The target was a hydantoinase A/oxoprolinase domain-containing protein from Entotheonella, possibly a single domain of it.

Target sequence: MPKIGPPTVTGGLRLDDAVVRTGRCLFRVGGALESFDTPFYAREKLPLEQPINGPAIILQTDTTTVVPPACRCTAHTDGNLIITLES

Starting nanobody, numbered sequentially along the chain: QVQLQESGGGTVQPGGSLKLSCSAAPERSVYIIAMGWFRQAPGQEREFVAGISRFEDETYYADSVKGRFTISRDNAMNAVYLQMNSVKAEDTAVYYCAAAVNLRRIRAPESYDYWGQGTQVTVSS

Backbone model:
């Protein structure tokens, strides 16, 4: 396969520009459900190659990605979202 | 990461007014969901004063300041303010600004991830 050229996925400059809305979401923390004030982000506006902290909801056309508390999410230039546990 | 810097502290007479400011300098990958003010007087525990969340711009106040203090923010939540009116001797304390990226309970100090170094408010005759 030919090598892919420059990144085809656009991103935003700052995370606060990606916010569509905020909501209250329940997440399990230490065996209990806890309510978190939770940002909802547009996938295409996320800063690229920068980990963002959960909790967060990432919105795409037909897909919703949930980032739990104590996790981070990185939107890569190849279009992938990678979720990792906080150190 | 978020750097917080308080300003506006000083000496004010009882019944007077003072406005505290807190500037936040988050890195581009950080979104602050809430900010709050806490205070600590000598020999006392740190106590919640006021908080504001991006969720519906809900504001919260300690009973001891309700009706006298007002919390507000800029649109980007890169600054939060505390308007202190009708101040009393018991308002004398170091005031701390705090920011949360992960908010469960706005009144609880453990909900806040970043803290300023504090600004002194002294209410004296």
């Amino acid at each position: 396969m030919p090598k892919i050229g420059p990144p085809t996925v656009t991103g935003g400059l700052r995370l606060d520009d990606a916010v569509v809305r905020t909501g209250r979401c329940l997440f399990r923390v230490g065996g209990a459900l806890e309510s978190f004030d939770t940002p909802f982000y547009a996938r295409e506006k996320l800063p690229l190659e920068q980990p963002i902290n959960g909790p967060a909801i990432i919105l795409q056309t037909d897909t919703t990605t949930v980032v739990p508390p104590a996790c981070r999410c990185t939107a890569h230039t190849d279009g992938n979202l990678i979720i990792t546990l906080e150190s | 990461q978020v750097q917080l810097q308080e300003s506006g502290g000083g000496t004010v007479q009882p019944g007077g007014s003072l406005k505290l400011s807190c500037s936040a300098a988050p890195e581009r990958s950080v979104y602050i969901i809430a900010m709050g003010w806490f205070r600590q007087a000598p020999g006392q525990e740190r106590e919640f004063v006021a908080g504001i969340s991006r969720f519906e711009d809900e504001t919260y106040y300690a009973d001891s300041v309700k009706g006298r203090f007002t919390i507000s923010r800029d649109n980007a939540m890169n600054a939060v303010y505390l308007q202190m009116n009708s101040v009393k001797a018991e308002d004398t304390a170091v005031y701390y600004c705090a920011a949360a990226v992960n908010l469960r309970r706005i009144r609880a100090p453990e909900s806040y991830d970043y803290w300023g170094q504090g600004t002194q408010v002294t209410v004296s005759s």

All structures and changes in binding were computed from modelled interfaces, and none was measured.

## Round 1

The starting nanobody, the initial reference, received aspartate in place of Ser29, leucine in place of Phe55 and tyrosine in place of Leu103. The originals had contacted target Gln50 (Ser29), Gly23 and Arg24 (Phe55), and Asp37 (Phe55 and Leu103). Predicted affinity fell sharply. No reliable binding mode emerged, and no single substitution could be blamed.

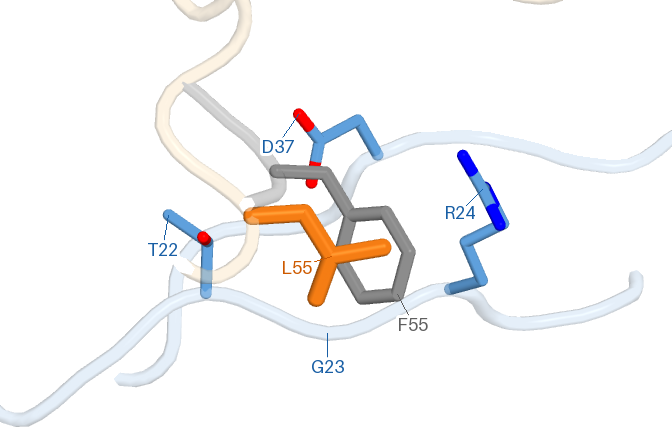
Leucine in place of Phe55 near target Gly23, Arg24 and Asp37, with the old side chain gray, the new one orange and target residues blue. Dashes in these pictures mark polar contacts in a single prediction; some don't hold up in repeat predictions, and the text doesn't count them.

## Round 2

Histidine was tested in place of CDR3 Arg104, which lay against target Glu34 and Phe36. Binding was predicted to be comparable, and the reference stood. Histidine kept both contacts, suggesting that arginine's full charge was dispensable.

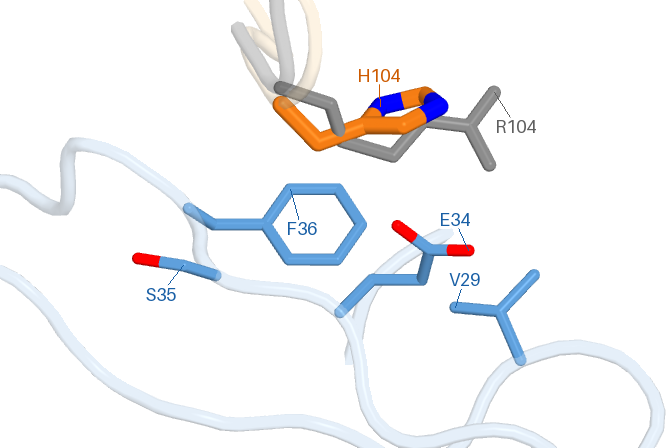
Histidine in place of Arg104 beside target Glu34 and Phe36.

## Round 3

Asparagine was introduced in place of CDR1 Ser29, which rested on target Gln50, and leucine in place of CDR3 Val101, which grazed target Asn53. The pair pushed predicted binding upward and became the reference. Asn29 added a hydrogen bond to the target's Pro51 backbone, while Leu101 remained marginal. The longer reach of the amide may have helped, although neither substitution was tested alone.

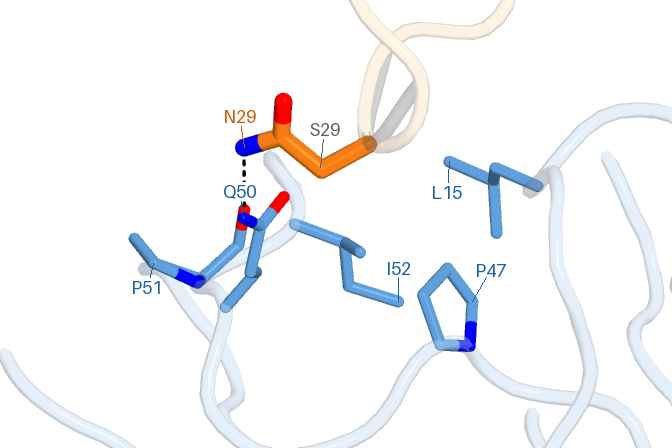
Asparagine in place of Ser29 near target Gln50 and Pro51.

## Round 4

This variant carried asparagine in place of Arg54 and lysine in place of Arg105, which had only brushed target Thr22 and Glu34, respectively. Computed affinity dropped steeply. The complex could not be modelled with confidence, a result those faint contacts did not explain.

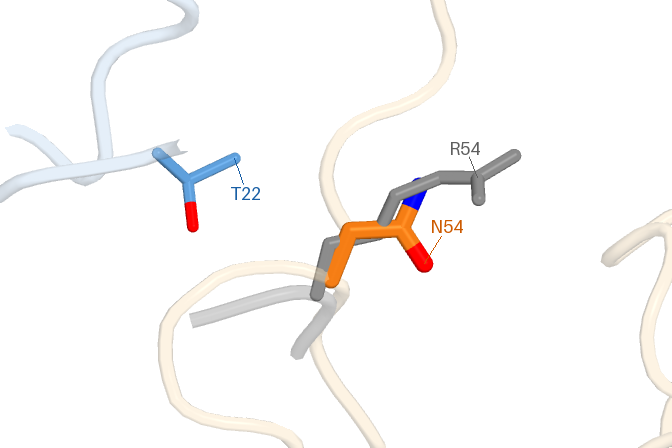
Asparagine in place of Arg54 near target Thr22, overlaid on the reference pose.

## Round 5

Glutamine in place of Tyr31 was paired with tyrosine in place of Leu101. Tyr31 had covered target Leu15, Asp16, Val19 and Pro39, whereas Leu101 scarcely reached target Asn53. Binding was expected to be much poorer, with no dependable pose. Exchanging a ring for a polar amide on this largely hydrophobic patch was one plausible cause.

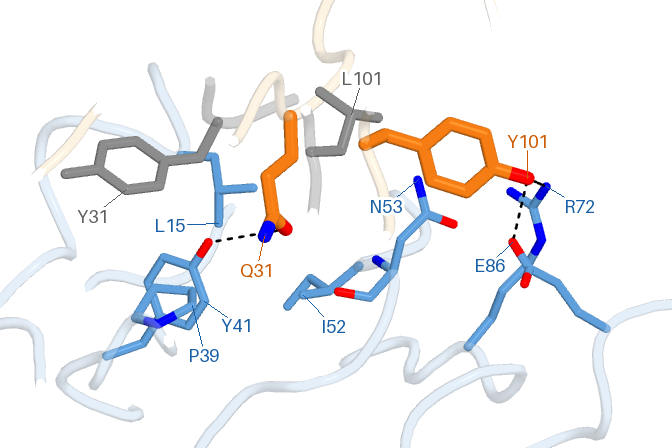
Glutamine in place of Tyr31 and tyrosine in place of Leu101, with target Leu15, Pro39, Tyr41 and Asn53.

## Round 6

The substitutions were asparagine in place of Arg28, glycine in place of Tyr31 and arginine in place of Asn102. Arg28 had engaged target residues Gly12 to Leu15 and Gln50, Tyr31 the hydrophobic patch, and Asn102 target Pro55. Predicted binding went far downward, and the pose became uncertain. Trimming two large CDR1 side chains probably removed considerable packing.

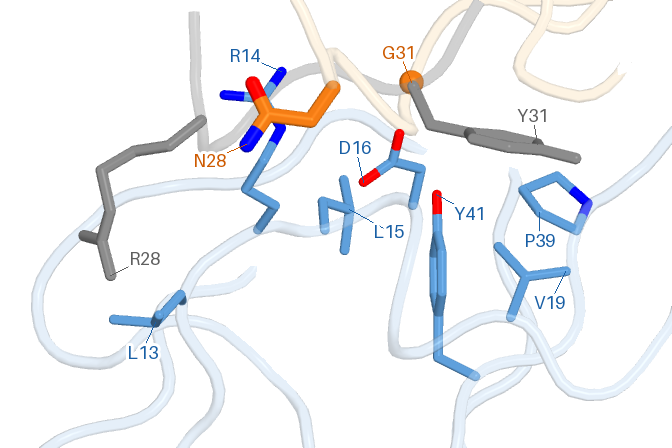
Asparagine in place of Arg28 and glycine in place of Tyr31, overlaid on the reference pose near target Leu13, Arg14, Leu15 and Pro39.

## Round 7

Tyrosine was used in place of Pro26, methionine in place of Tyr31 and phenylalanine in place of Leu103. Pro26 and Leu103 had made backbone hydrogen bonds to target Arg14 and Asp37, respectively, and Tyr31 had covered its patch. Modelled affinity decreased greatly. Tyr26 hydrogen-bonded to target Asp16, but Met31 retained only target Leu15, and both Phe103 and binder Ser53 lacked the earlier hydrogen bonds to Asp37. These losses presumably outweighed the gain.

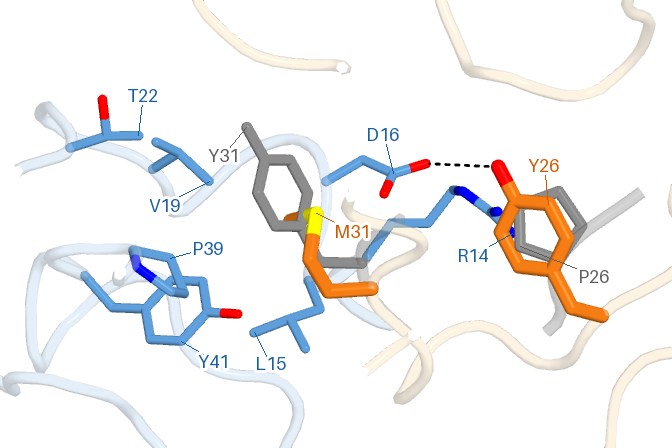
Methionine in place of Tyr31 and tyrosine in place of Pro26, near target Arg14, Leu15 and Asp16.

## Round 8

Lysine was tested alone in place of CDR1 Pro26, whose backbone bonded to target Arg14. Binding was predicted to be better, making this the reference. Lys26 formed a salt bridge with target Asp16, as did binder Arg54. Positive charge beside this acidic helix residue probably accounted for the improvement.

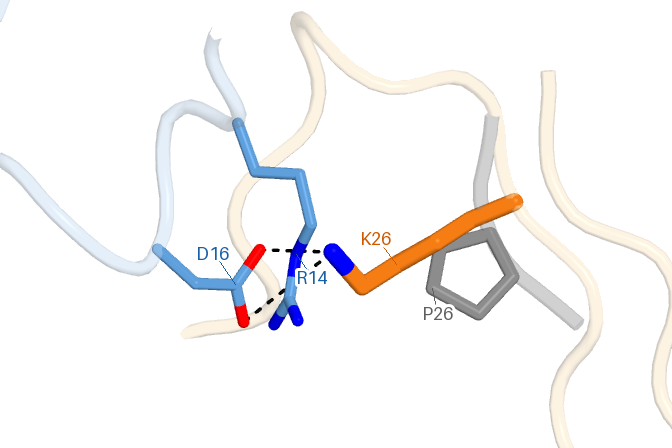
Lysine in place of Pro26 beside target Arg14 and Asp16.

## Round 9

Asparagine was introduced in place of Arg104, the neighbor of target Glu34 and Phe36. Predicted binding barely moved, and the substitution was not retained. Asn104 hydrogen-bonded to Glu34 and still lay against Phe36, so a small polar group apparently sufficed.

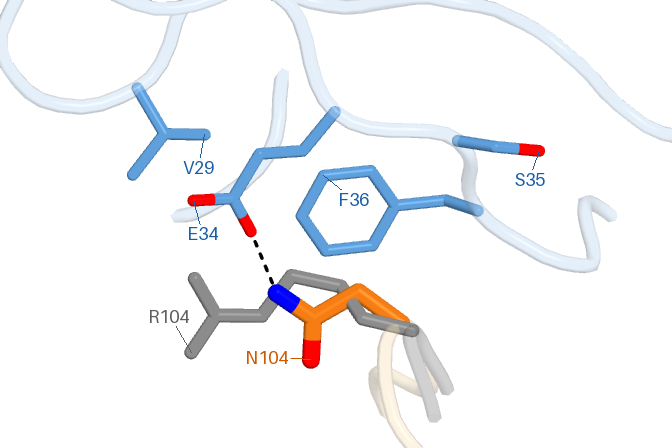
Asparagine in place of Arg104 beside target Glu34 and Phe36.

## Round 10

CDR3 received glycine in place of Asn102, asparagine in place of Arg104 and valine in place of Ile106. Asn102 had touched target Phe36 and Pro55, Arg104 target Glu34 and Phe36, and Ile106 nothing consistently. Computed affinity increased, and all three entered the reference.

Asn104 again bonded to Glu34, Gly102 made only faint contact, and Val106 made no steady contact. Binder Tyr31 gained target Tyr41 and binder Ile33 gained target Thr38 and Pro39, although binder Arg54 lost its bonds to the target. A slimmer CDR3 may have let CDR1 settle closer. Asn104 alone had been neutral, so the gain probably required at least one of the other substitutions.

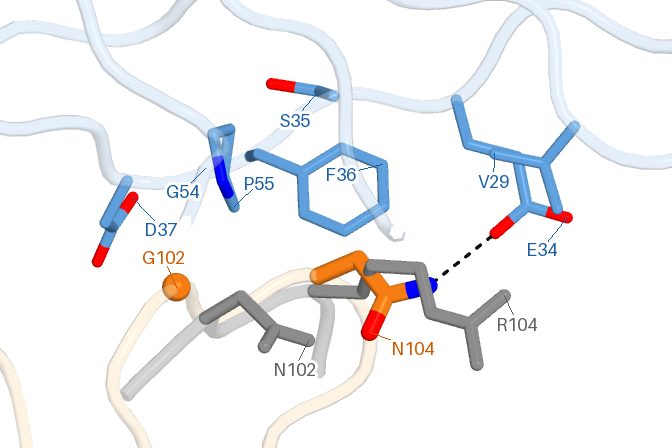
Asparagine in place of Arg104 and glycine in place of Asn102, near target Glu34, Phe36 and Pro55.

## Round 11

Lysine in place of Asn29 accompanied tyrosine in place of Asn104. The two amides had hydrogen-bonded to target Pro51 and Glu34, respectively. Binding was expected to be far weaker, and no convincing complex was obtained. Either larger side chain might have disrupted a short polar contact.

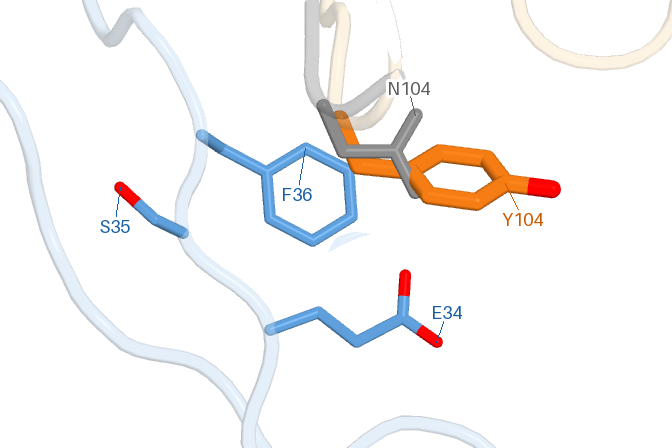
Tyrosine in place of Asn104, overlaid on the reference pose near target Glu34 and Phe36.

## Round 12

This variant had aspartate in place of Asn29, glycine in place of Ser53 and isoleucine in place of Leu103. Asn29 had bonded to the target's Pro51 backbone, and the other two to target Asp37. The set drove predicted binding steeply downward and left the pose unresolved. Aspartate and glycine both lack side-chain hydrogen-bond donors, which may have contributed.

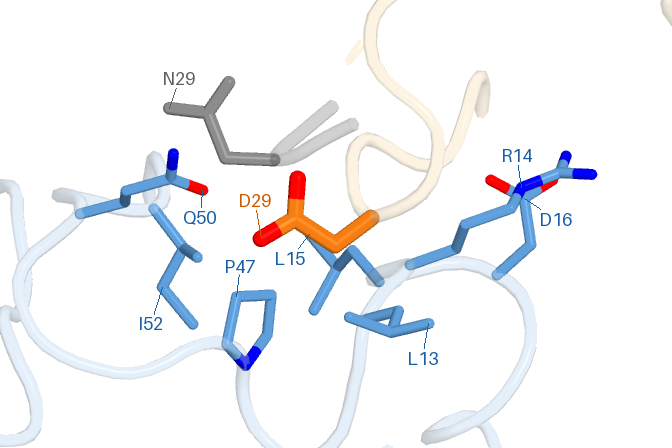
Aspartate in place of Asn29, overlaid on the reference pose near target Gln50 and Ile52.

## Round 13

Arginine was tested in place of CDR2 Ser53, a hydrogen-bond partner of target Asp37. Modelled affinity decreased. Arg53 formed a salt bridge with Asp37 but approached the like-charged target Arg24, while binder Phe55 and Tyr31 lost packing. Repulsion and crowding probably outweighed the new ion pair.

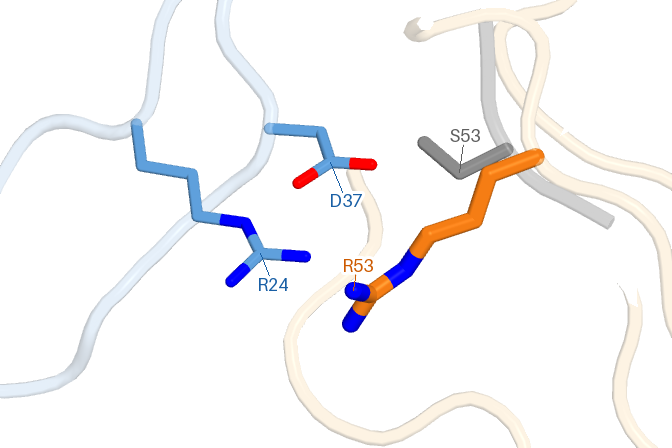
Arginine in place of Ser53 with target Arg24 and Asp37.

## Round 14

Alanine was introduced in place of CDR1 Ile33, which sat against target Thr22, Asp37, Thr38 and Pro39. Binding was predicted to be much poorer, with no trustworthy pose. A methyl group was probably too small to fill this site on the target's strands.

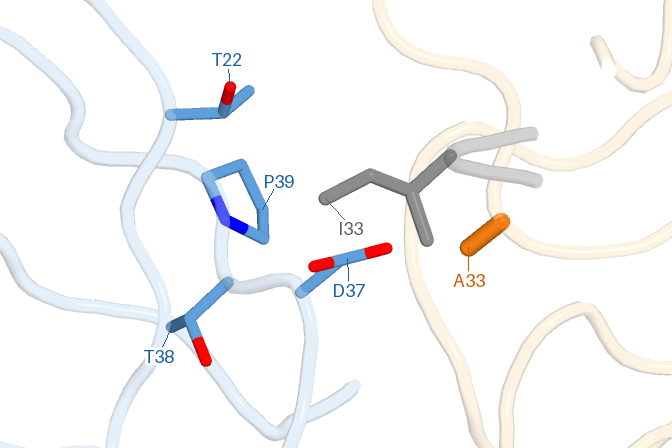
Alanine in place of Ile33 near target Thr22, Asp37, Thr38 and Pro39.

## Round 15

Tryptophan was used in place of CDR2 Phe55, which lay across target Gly23, Arg24 and Asp37. This sent computed binding sharply downward, and no clear binding mode remained. The larger ring system may have fitted poorly, implying that aromatic character alone was insufficient.

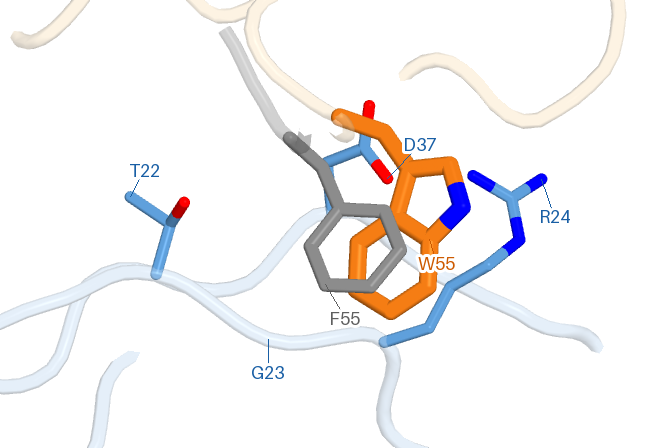
Tryptophan in place of Phe55 near target Gly23, Arg24 and Asp37.

## Round 16

The substitutions were lysine in place of Tyr31, arginine in place of Glu58 and leucine in place of Gly102. Tyr31 had covered the hydrophobic patch, Glu58 had formed a salt bridge with target Arg24, and Gly102 had skimmed target Phe36, Asp37 and Pro55. Predicted affinity fell heavily, and the placement was unreliable. Charge on the patch, repulsion from Arg24 and added CDR3 bulk were all possible causes.

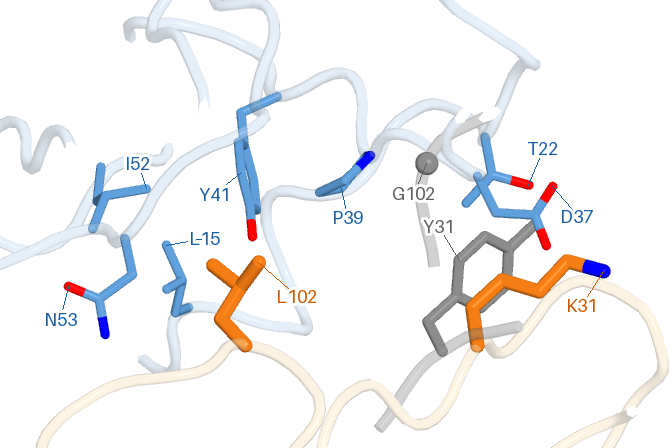
Lysine in place of Tyr31 and leucine in place of Gly102, near target Leu15, Asp37, Pro39 and Tyr41.

## Round 17

Aspartate in place of Asn29 was combined with phenylalanine in place of Tyr60 and tyrosine in place of Asn104. The originals had hydrogen-bonded to target Pro51, Arg24 and Glu34, respectively. Binding was expected to be considerably worse, and no pose was well supported. All three bonds may have suffered, but their contributions could not be separated.

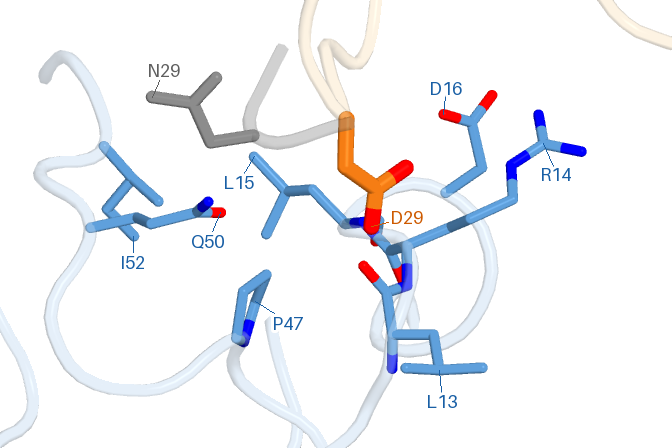
Aspartate in place of Asn29, superimposed on the reference pose near target Pro47 and Gln50.

## Round 18

The nanobody received tyrosine in place of Lys26, isoleucine in place of Asn29 and lysine in place of Ser53, previously bonded to target Asp16, Pro51 and Asp37, respectively. Predicted binding moved far downward. The pose shifted, Tyr26 lost the salt bridge, and Ile29 met target Pro47 and Gln50 without a hydrogen bond. Lys53 paired with Asp37 but neared target Arg24, probably repeating the conflict of round 13.

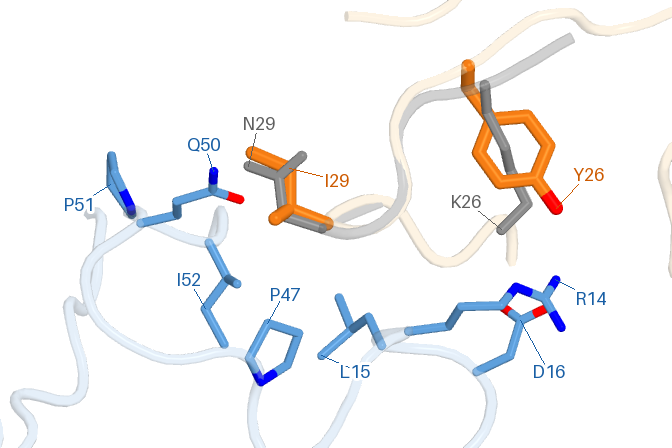
Isoleucine in place of Asn29 and tyrosine in place of Lys26, near target Asp16, Pro47 and Gln50.

## Round 19

This variant carried leucine in place of Ile33, asparagine in place of Ser53 and isoleucine in place of Asn104. Ile33 had contacted target Thr22 and Asp37 to Pro39, while Ser53 and Asn104 had bonded to target Asp37 and Glu34. Computed affinity decreased markedly. The nanobody adopted a different pose, with Leu33 on target Val66 and Pro68 and the other two disengaged, suggesting that the original fit had been disrupted.

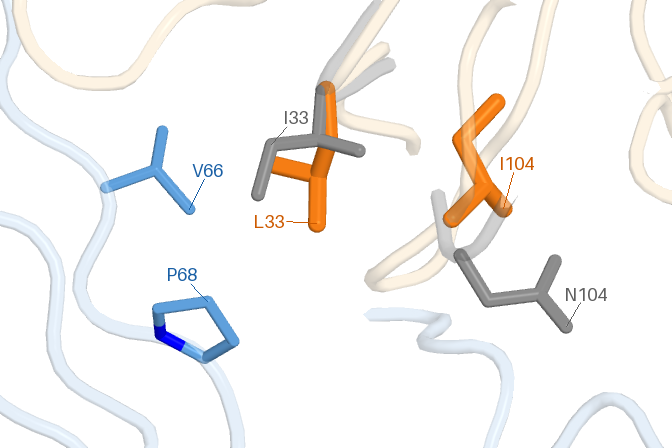
Leucine in place of Ile33 and isoleucine in place of Asn104, with target Val66 and Pro68 and the reference binder overlaid on the new pose.

## Final design and interface preferences

The best design came from round 10 and carried Lys26, Asn29, Leu101, Gly102, Asn104 and Val106. Its interface was modelled confidently, and it was predicted to bind far better than the starting nanobody.

Final sequence: QVQLQESGGGTVQPGGSLKLSCSAAKERNVYIIAMGWFRQAPGQEREFVAGISRFEDETYYADSVKGRFTISRDNAMNAVYLQMNSVKAEDTAVYYCAAALGLNRVRAPESYDYWGQGTQVTVSS

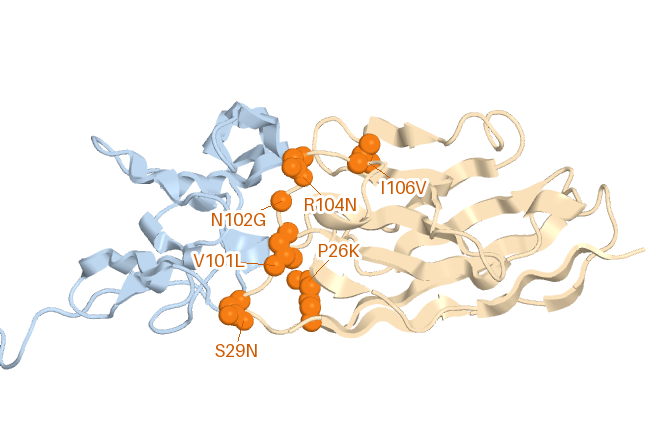
The final complex, with the target pale blue, the binder pale orange and the substituted side chains as orange spheres.

In CDR1, the predictions favored a cation at position 26 for target Asp16, Arg28 along target Leu13 to Leu15, and an amide at 29 for the target's Pro51 backbone. Hydrophobic packing relied on Tyr31, over target Leu15, Val19, Pro39 and Tyr41, and on Ile33, against the neighboring strands.

Around target Asp37 and Arg24, they favored a small hydroxyl at binder position 53 and a phenyl ring at 55, with Glu58 and Tyr60 engaging Arg24. In CDR3, Leu103 supplied a backbone bond to Asp37, Arg105 paired with target Glu34, and glycine suited position 102. Position 104 accepted arginine, histidine or asparagine against target Glu34 and Phe36.

Single substitutions argued against arginine at 53, alanine at 33 and tryptophan at 55. Replacing Tyr31 or Leu103, or placing aspartate at 29 or tyrosine at 104, always accompanied much poorer predicted binding, although these were tested only in combinations.